Tuning a minibinder against an Lcl C-terminal domain-containing protein

The starting design is a 63-residue helical minibinder that lays its second helix across strands and loops of a bacterial Lcl C-terminal domain-containing protein.

Target sequence: MGSEKSRFLKRDDGTVYDSVTSVTWMANDSFLDLERDVSYSEAEDYVKETNKKKVGGYGDWRIPNIHEASSIFDKEKLNKDSKGGDIFLDSVFPPGAANCTWTSSTRGKEAQIMFYANGCPYWYQKDDKTISHAVRLVRRDN

Starting binder sequence: MSEEEEKMLEMLERIRETLIELDKEVDKSEELDKADKAKLNQLIDELKFYTHAMKRAVEDFFQ

Backbone model:
Amino acid sequence: MGSEKSRFLKRDDGTVYDSVTSVTWMANDSFLDLERDVSYSEAEDYVKETNKKKVGGYGDWRIPNIHEASSIFDKEKLNKDSKGGDIFLDSVFPPGAANCTWTSSTRGKEAQIMFYANGCPYWYQKDDKTISHAVRLVRRDN
Amino acid sequence: MSEEEEKMLEMLERIRETLIELDKEVDKSEELDKADKAKLNQLIDELKFYTHAMKRAVEDFFQ
Repeated sequence: MGSEKSRFLKRDDGTVYDSVTSVTWMANDSFLDLERDVSYSEAEDYVKETNKKKVGGYGDWRIPNIHEASSIFDKEKLNKDSKGGDIFLDSVFPPGAANCTWTSSTRGKEAQIMFYANGCPYWYQKDDKTISHAVRLVRRDN
Repeated sequence: MSEEEEKMLEMLERIRETLIELDKEVDKSEELDKADKAKLNQLIDELKFYTHAMKRAVEDFFQ
């Protein structure tokens, strides 16, 4: 079991490097940044805006795939969602994020979300604003 | 769409709407403490996921 320094490196620019998967995450999810939920299409807009702003100096942010989103779930690491509920993410990720992330695993009008309260993926309607969620963006060097 | 499929989808839509109403009532409660609200919100989210999965299963069955 490594320390938080051995797997995750938090940077001054609001990014987090994961040495296990070799990807870089935004430290904040879209809920922490926007203070509202997003549908899948709104998550795609958030990707575009994040890339235009060159957050962390990067222009290649994207929605994580299901495997990347699953990889940061950790039952040993207690964190808190936006409503104070238990979620299981390393403390390198700030508390107060949404309890889930959209992923790029899609089929028709559905996309998978990763639910950090239990570490399970679920299929959900992409564009129903009454049940909108959040997204944590990721990118890989090269 | 068959009458059977339509009725099943209507019941699932009513369940979804009820879960949204329940979530609002939990949020508004002055009797529940913050930790209880947070746990109930997560359970309601999980039920919304299952309701969606059931809607998909009904649609697939009648396809």

At the centre, binder F49 nestles among target I113, F115, Y122, Y124 and H133. On one side, binder H52 and R56 reach target E110. On the other, binder A38, N41 and Q42 meet the target stretch from D81 to D86. The first helix adds salt bridges from R16 to target D128 and from D27 to target K83.

Every structure and outcome here is a computed prediction, not a laboratory measurement. Each step mutates the working design, meaning the best so far, and is compared with it.

What happens with F49W and R56A? The variant scores below the starting design. The larger ring reaches target C100 and hydrogen-bonds to H133, but binder D45 loses touch with target F115, and alanine gives up the salt bridge to target E110. Either crowding or the missing charge could be responsible.

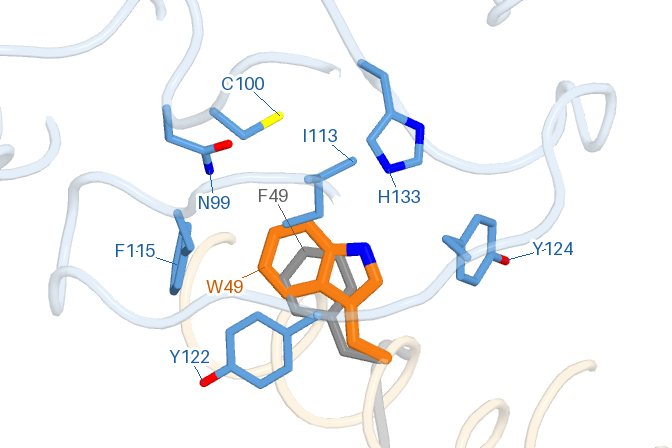
F49W among target I113, F115, Y122, Y124 and H133, with the old side chain gray, the new one orange and target residues blue. In every panel, a dashed line is a polar contact in that particular model; only those that persist from model to model count as bonds in the text.

How do D23F and R56Q fare? They come out far behind in the prediction. Binder D23, on the first helix, only grazed target K83, while R56 paired with target E110. The variant cannot be placed reliably on the target, so there are no new contacts to explain the drop.

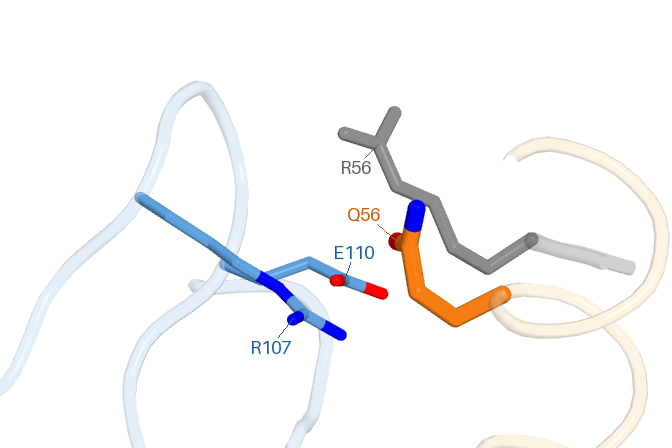
R56Q beside target R107 and E110.

What about F49D with R56Y? This pair scores far below the start, again without a dependable binding position. Aspartate puts a small, charged group where a ring sat among largely hydrophobic target residues. That is a plausible cost, although the salt bridge from binder R56 is removed too.

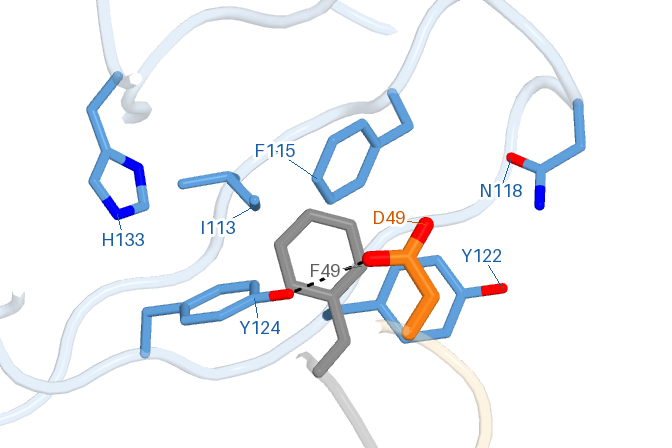
F49D with target I113, F115, Y122, Y124 and H133.

Where do F49Y and H52Q leave the design? It comes out far ahead in the prediction. Tyrosine stays against target F115, Y122 and Y124, reaches I131 and hydrogen-bonds to H133. Glutamine preserves the histidine's hydrogen bond to target E110 and its contacts with Y124 and Q125. A ring with a polar tip seems well suited to the central pocket, though either mutation may contribute. Both enter the working design.

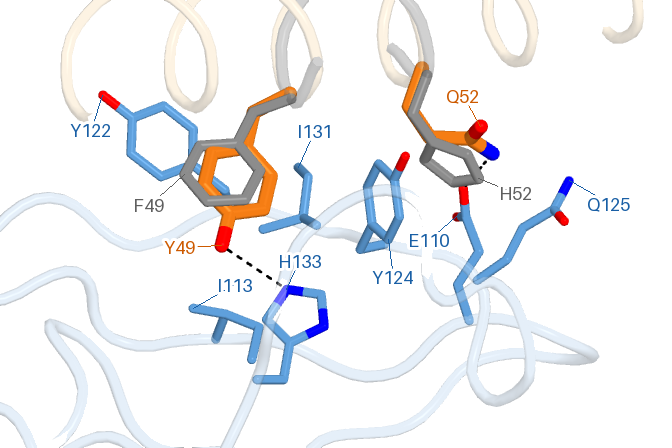
F49Y and H52Q with target E110, Y122, Y124, Q125, I131 and H133.

What follows from K34R and Y49V? The result scores far below the working design. Binder position 34 only skims the target with either side chain. Valine still touches target F115, Y122 and Y124, but loses I131 and the hydrogen bond to H133, suggesting that it is too short to fill the pocket.

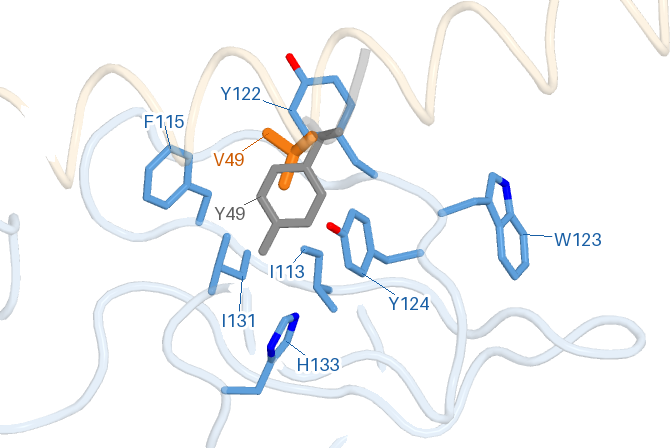
Y49V among target F115, Y122, Y124, I131 and H133.

How does the design respond to Y50T and K55R? It scores about level, and neither mutation is kept. Binder Y50 rested on target Y122 and K55 brushed target Q125, whereas neither replacement holds a consistent contact. Both positions appear peripheral.

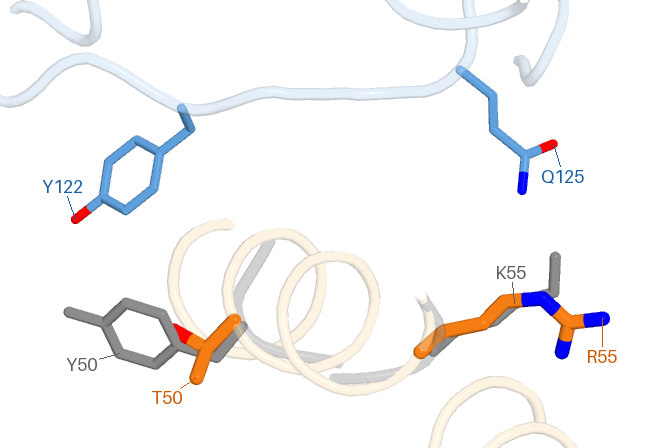
Y50T and K55R with target Y122 and Q125.

What do N41W and E46S do? They come out behind in the prediction. Tryptophan leans on target K83, which asparagine hardly reached, but binder A38 loses its own contact with that lysine. Serine drops the glutamate's hydrogen bond to target Y122, probably because it is too short. The added bulk does not seem to repay these losses.

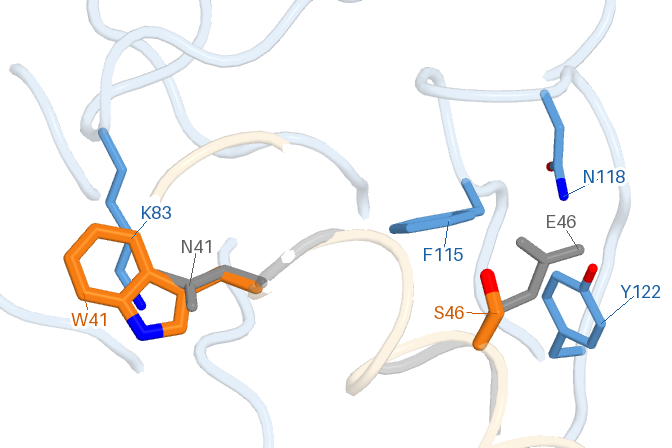
E46S and N41W with target K83, F115, N118 and Y122.

And N41L together with D45E? The variant scores below the working design. Leucine, like asparagine, makes only glancing contact with target K83. The longer acid at binder position 45 gains a hydrogen bond to target N99 and keeps I131, but leaves F115. Aspartate may fit more snugly, though binder A38 also comes away from target K83 again.

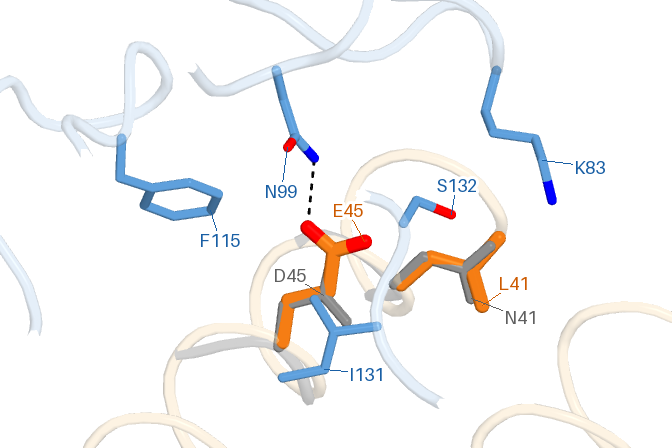
D45E and N41L with target K83, N99, F115 and I131.

What is the effect of I20E and Q52E? Together they score far below the working design. Binder position 20, on the first helix, touches target T130 before and after. At position 52, glutamate loses the hydrogen bond to target E110 and the contact with Q125. Replacing an amide donor with a negative charge beside another acid probably causes repulsion, although the new charge at position 20 may also cost something.

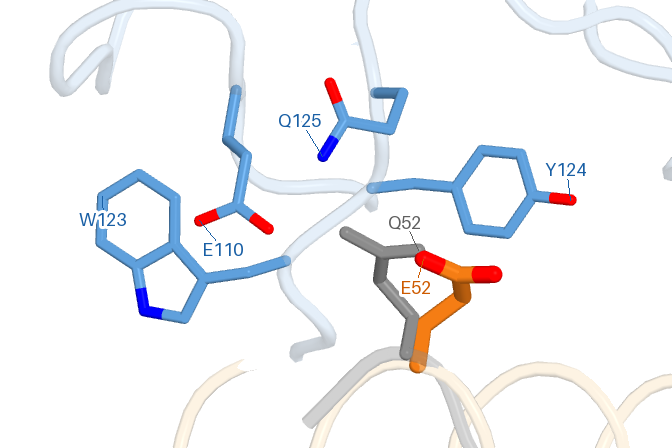
Q52E near target E110, Y124 and Q125.

How do K48L and Y49F compare with the working design? They come out behind in the prediction. Leucine keeps the lysine's contact with target I131 but cannot hydrogen-bond to the backbone of T130. Phenylalanine occupies the pocket without bonding to target H133. Each mutation keeps hydrophobic contact while removing a polar link, so either could explain the decline.

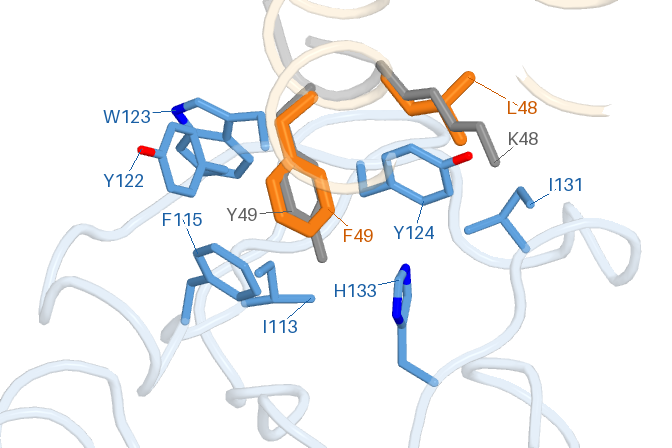
Y49F and K48L with target F115, Y122, Y124, I131 and H133.

What comes of K48T and Q52N? This step scores below the working design. Threonine touches target Y124 and I131 but lacks the lysine's bond to the T130 backbone. Asparagine retains the hydrogen bond to target E110 and adds one to the backbone of W123. Both replacements of binder K48 lose the same bond, which hints that its long reach and amino group matter.

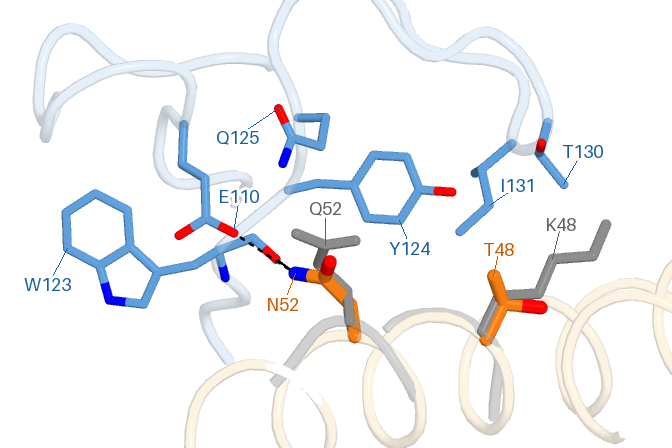
Q52N and K48T with target E110, W123, Y124, T130 and I131.

Where do R16K and Y50L land? They score above the working design, and both are carried forward. Binder R16 had been only brushing target T130 in that design, while lysine settles against it and makes a salt bridge to target D128. Leucine has less contact with target Y122 than tyrosine had. The restored charge pair is the likelier benefit, but it is not tested alone.

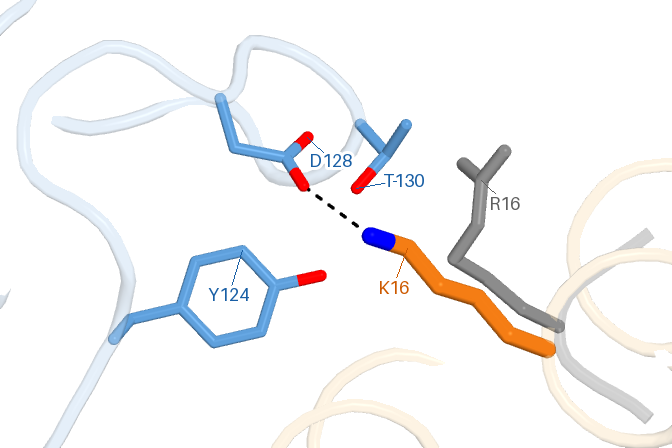
R16K with target Y124, D128 and T130.

What happens when K16Y joins A38N? The design comes out far behind in the prediction. Tyrosine trades the salt bridge with target D128 for a hydrogen bond to Y124. Where alanine simply touched target K83, asparagine bonds to the backbone of K83 and G84. Yet binder K48 and Q52 lose their hydrogen bonds to target T130 and E110, so the new contacts may come at the price of how the whole helix sits.

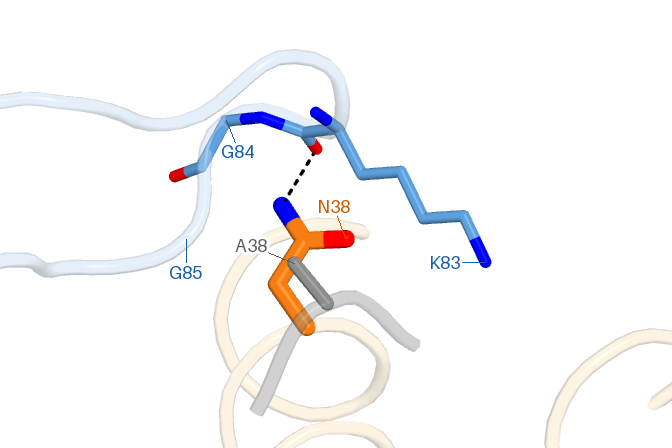
A38N beside target K83, G84 and G85.

How about K16T and A38E? These score far below the working design. Threonine has no lasting contact with the target, forfeiting both D128 and T130. Glutamate lies against target G84 and G85 instead of K83. As in the previous step, a lost salt bridge coincides with a larger residue at binder position 38, and the two effects cannot be separated.

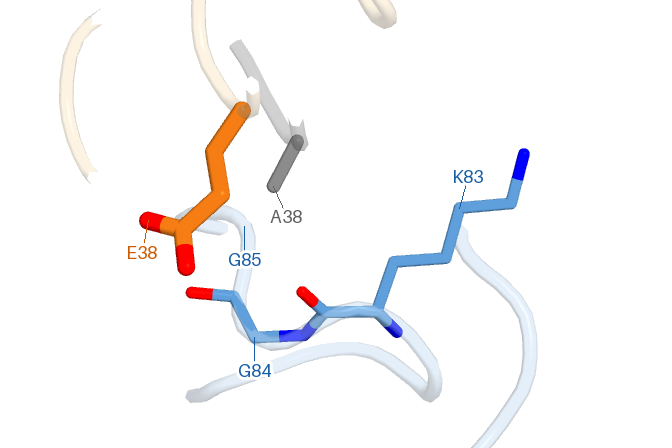
A38E beside target K83, G84 and G85.

What do A38G and Q42N bring? They come out ahead in the prediction and join the working design. Glycine makes a backbone-to-backbone hydrogen bond with target K83. Asparagine keeps the glutamine's bond to the backbone of target D86 and swaps D81 for N99 as its other partner. Binder K34 now rests on target K83 and G84, and binder N41 hydrogen-bonds to K83. Glycine usually destabilizes a helix, but here the smaller residues seem to allow a closer approach.

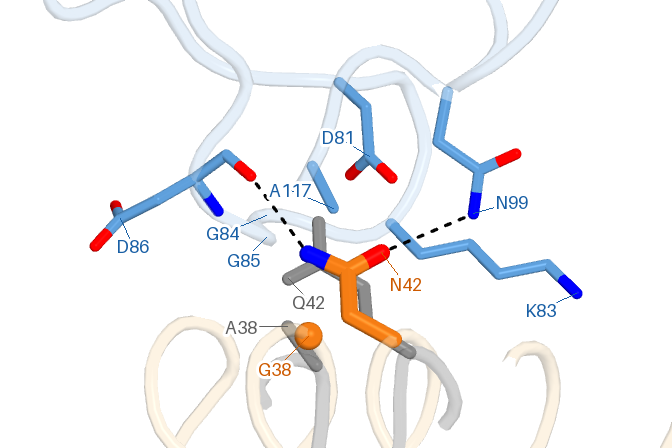
Q42N and A38G with target D81, K83, G84, D86 and N99.

How do N42K and Y49F turn out? They score far below the working design. Lysine touches target F115 and A117 but loses the asparagine's bonds to D86 and N99, while phenylalanine gives up the bond to target H133. Binder D23 and D27 gain salt bridges to target K83, which apparently cannot make up for the missing hydrogen bonds.

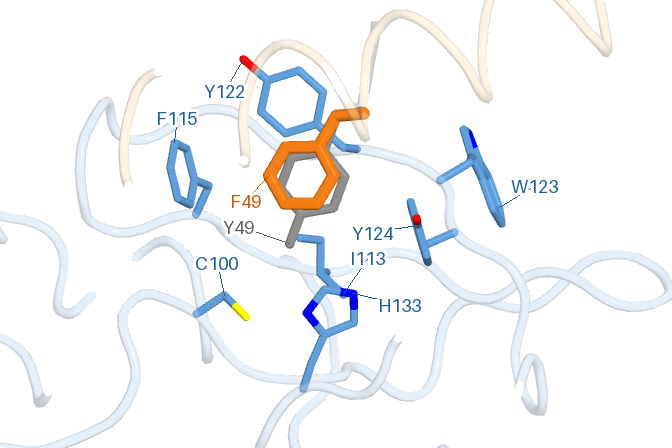
Y49F among target I113, F115, Y122, Y124 and H133.

What if Y49F is paired with E46L? The variant comes out behind in the prediction. Leucine touches target Y122 where glutamate hydrogen-bonded to it, and the bond to target H133 is again absent. Every pair containing Y49F has fallen behind, which supports a role for the hydroxyl. The steeper fall alongside N42K suggests that binder N42 matters as well.

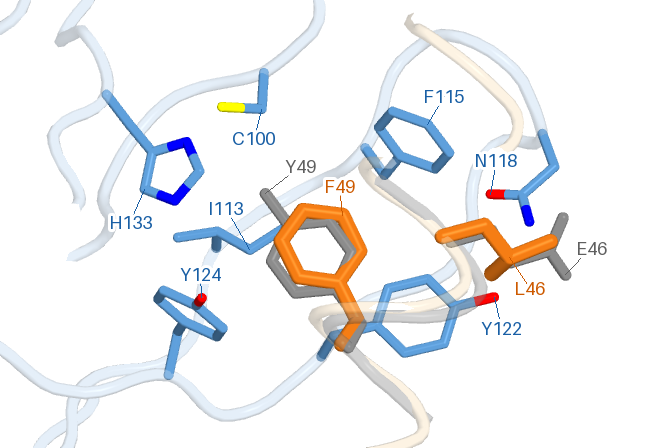
Y49F and E46L with target F115, N118, Y122, Y124 and H133.

What results from K34R and Y49W? The pair scores below the working design. Arginine keeps the lysine's contacts and adds a hydrogen bond to the backbone of target S82. Tryptophan retains the bond to target H133 and reaches C100. The contacts do not clearly explain the decline, though binder D45 loses target F115, as it did with the earlier tryptophan, which may signal crowding.

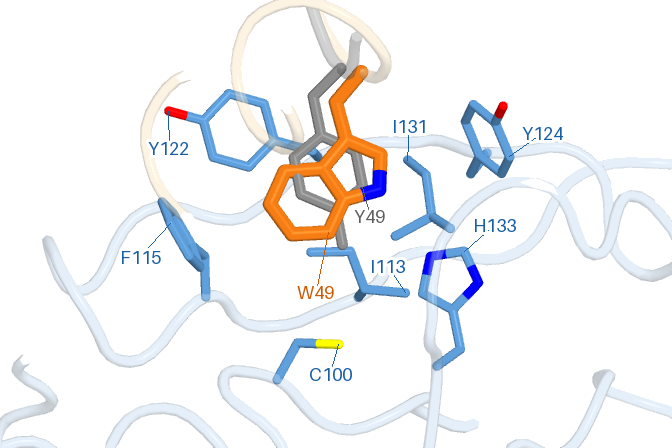
Y49W among target C100, I113, F115, Y122, Y124, I131 and H133.

The best design overall carries R16K, A38G, Q42N, F49Y, Y50L and H52Q. It scores far above the start, and its interface is predicted with confidence.

Final binder sequence: MSEEEEKMLEMLERIKETLIELDKEVDKSEELDKADKGKLNNLIDELKYLTQAMKRAVEDFFQ

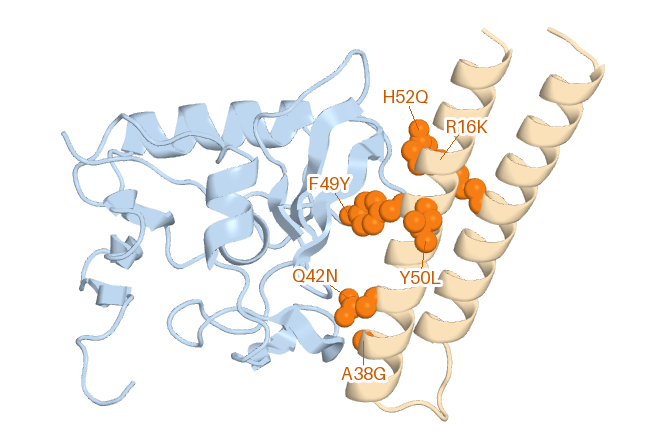
The whole final complex, with the target pale blue, the binder pale orange and side chains that differ from the start as orange spheres.

For this target, the predictions favor a helix centred on tyrosine at binder position 49, filling the aromatic pocket and hydrogen-bonding to target H133. Around it they favor polar side chains of suitable reach: binder N42 and D45 at target N99, E46 at target Y122, K48 at the backbone of target T130, and Q52 and R56 at target E110. They also favor lysine at binder position 16, facing target D128, and a very small residue at position 38, beside target K83. Binder positions 50 and 55 appear more tolerant.

Because mutations come in pairs, these individual preferences are inferences. With that caution, the predictions argue against a small, charged or oversized residue at binder position 49, an acid at 52, bulk at 38, and giving up the hydrogen bonds or salt bridges at 16, 42, 46, 48 and 56.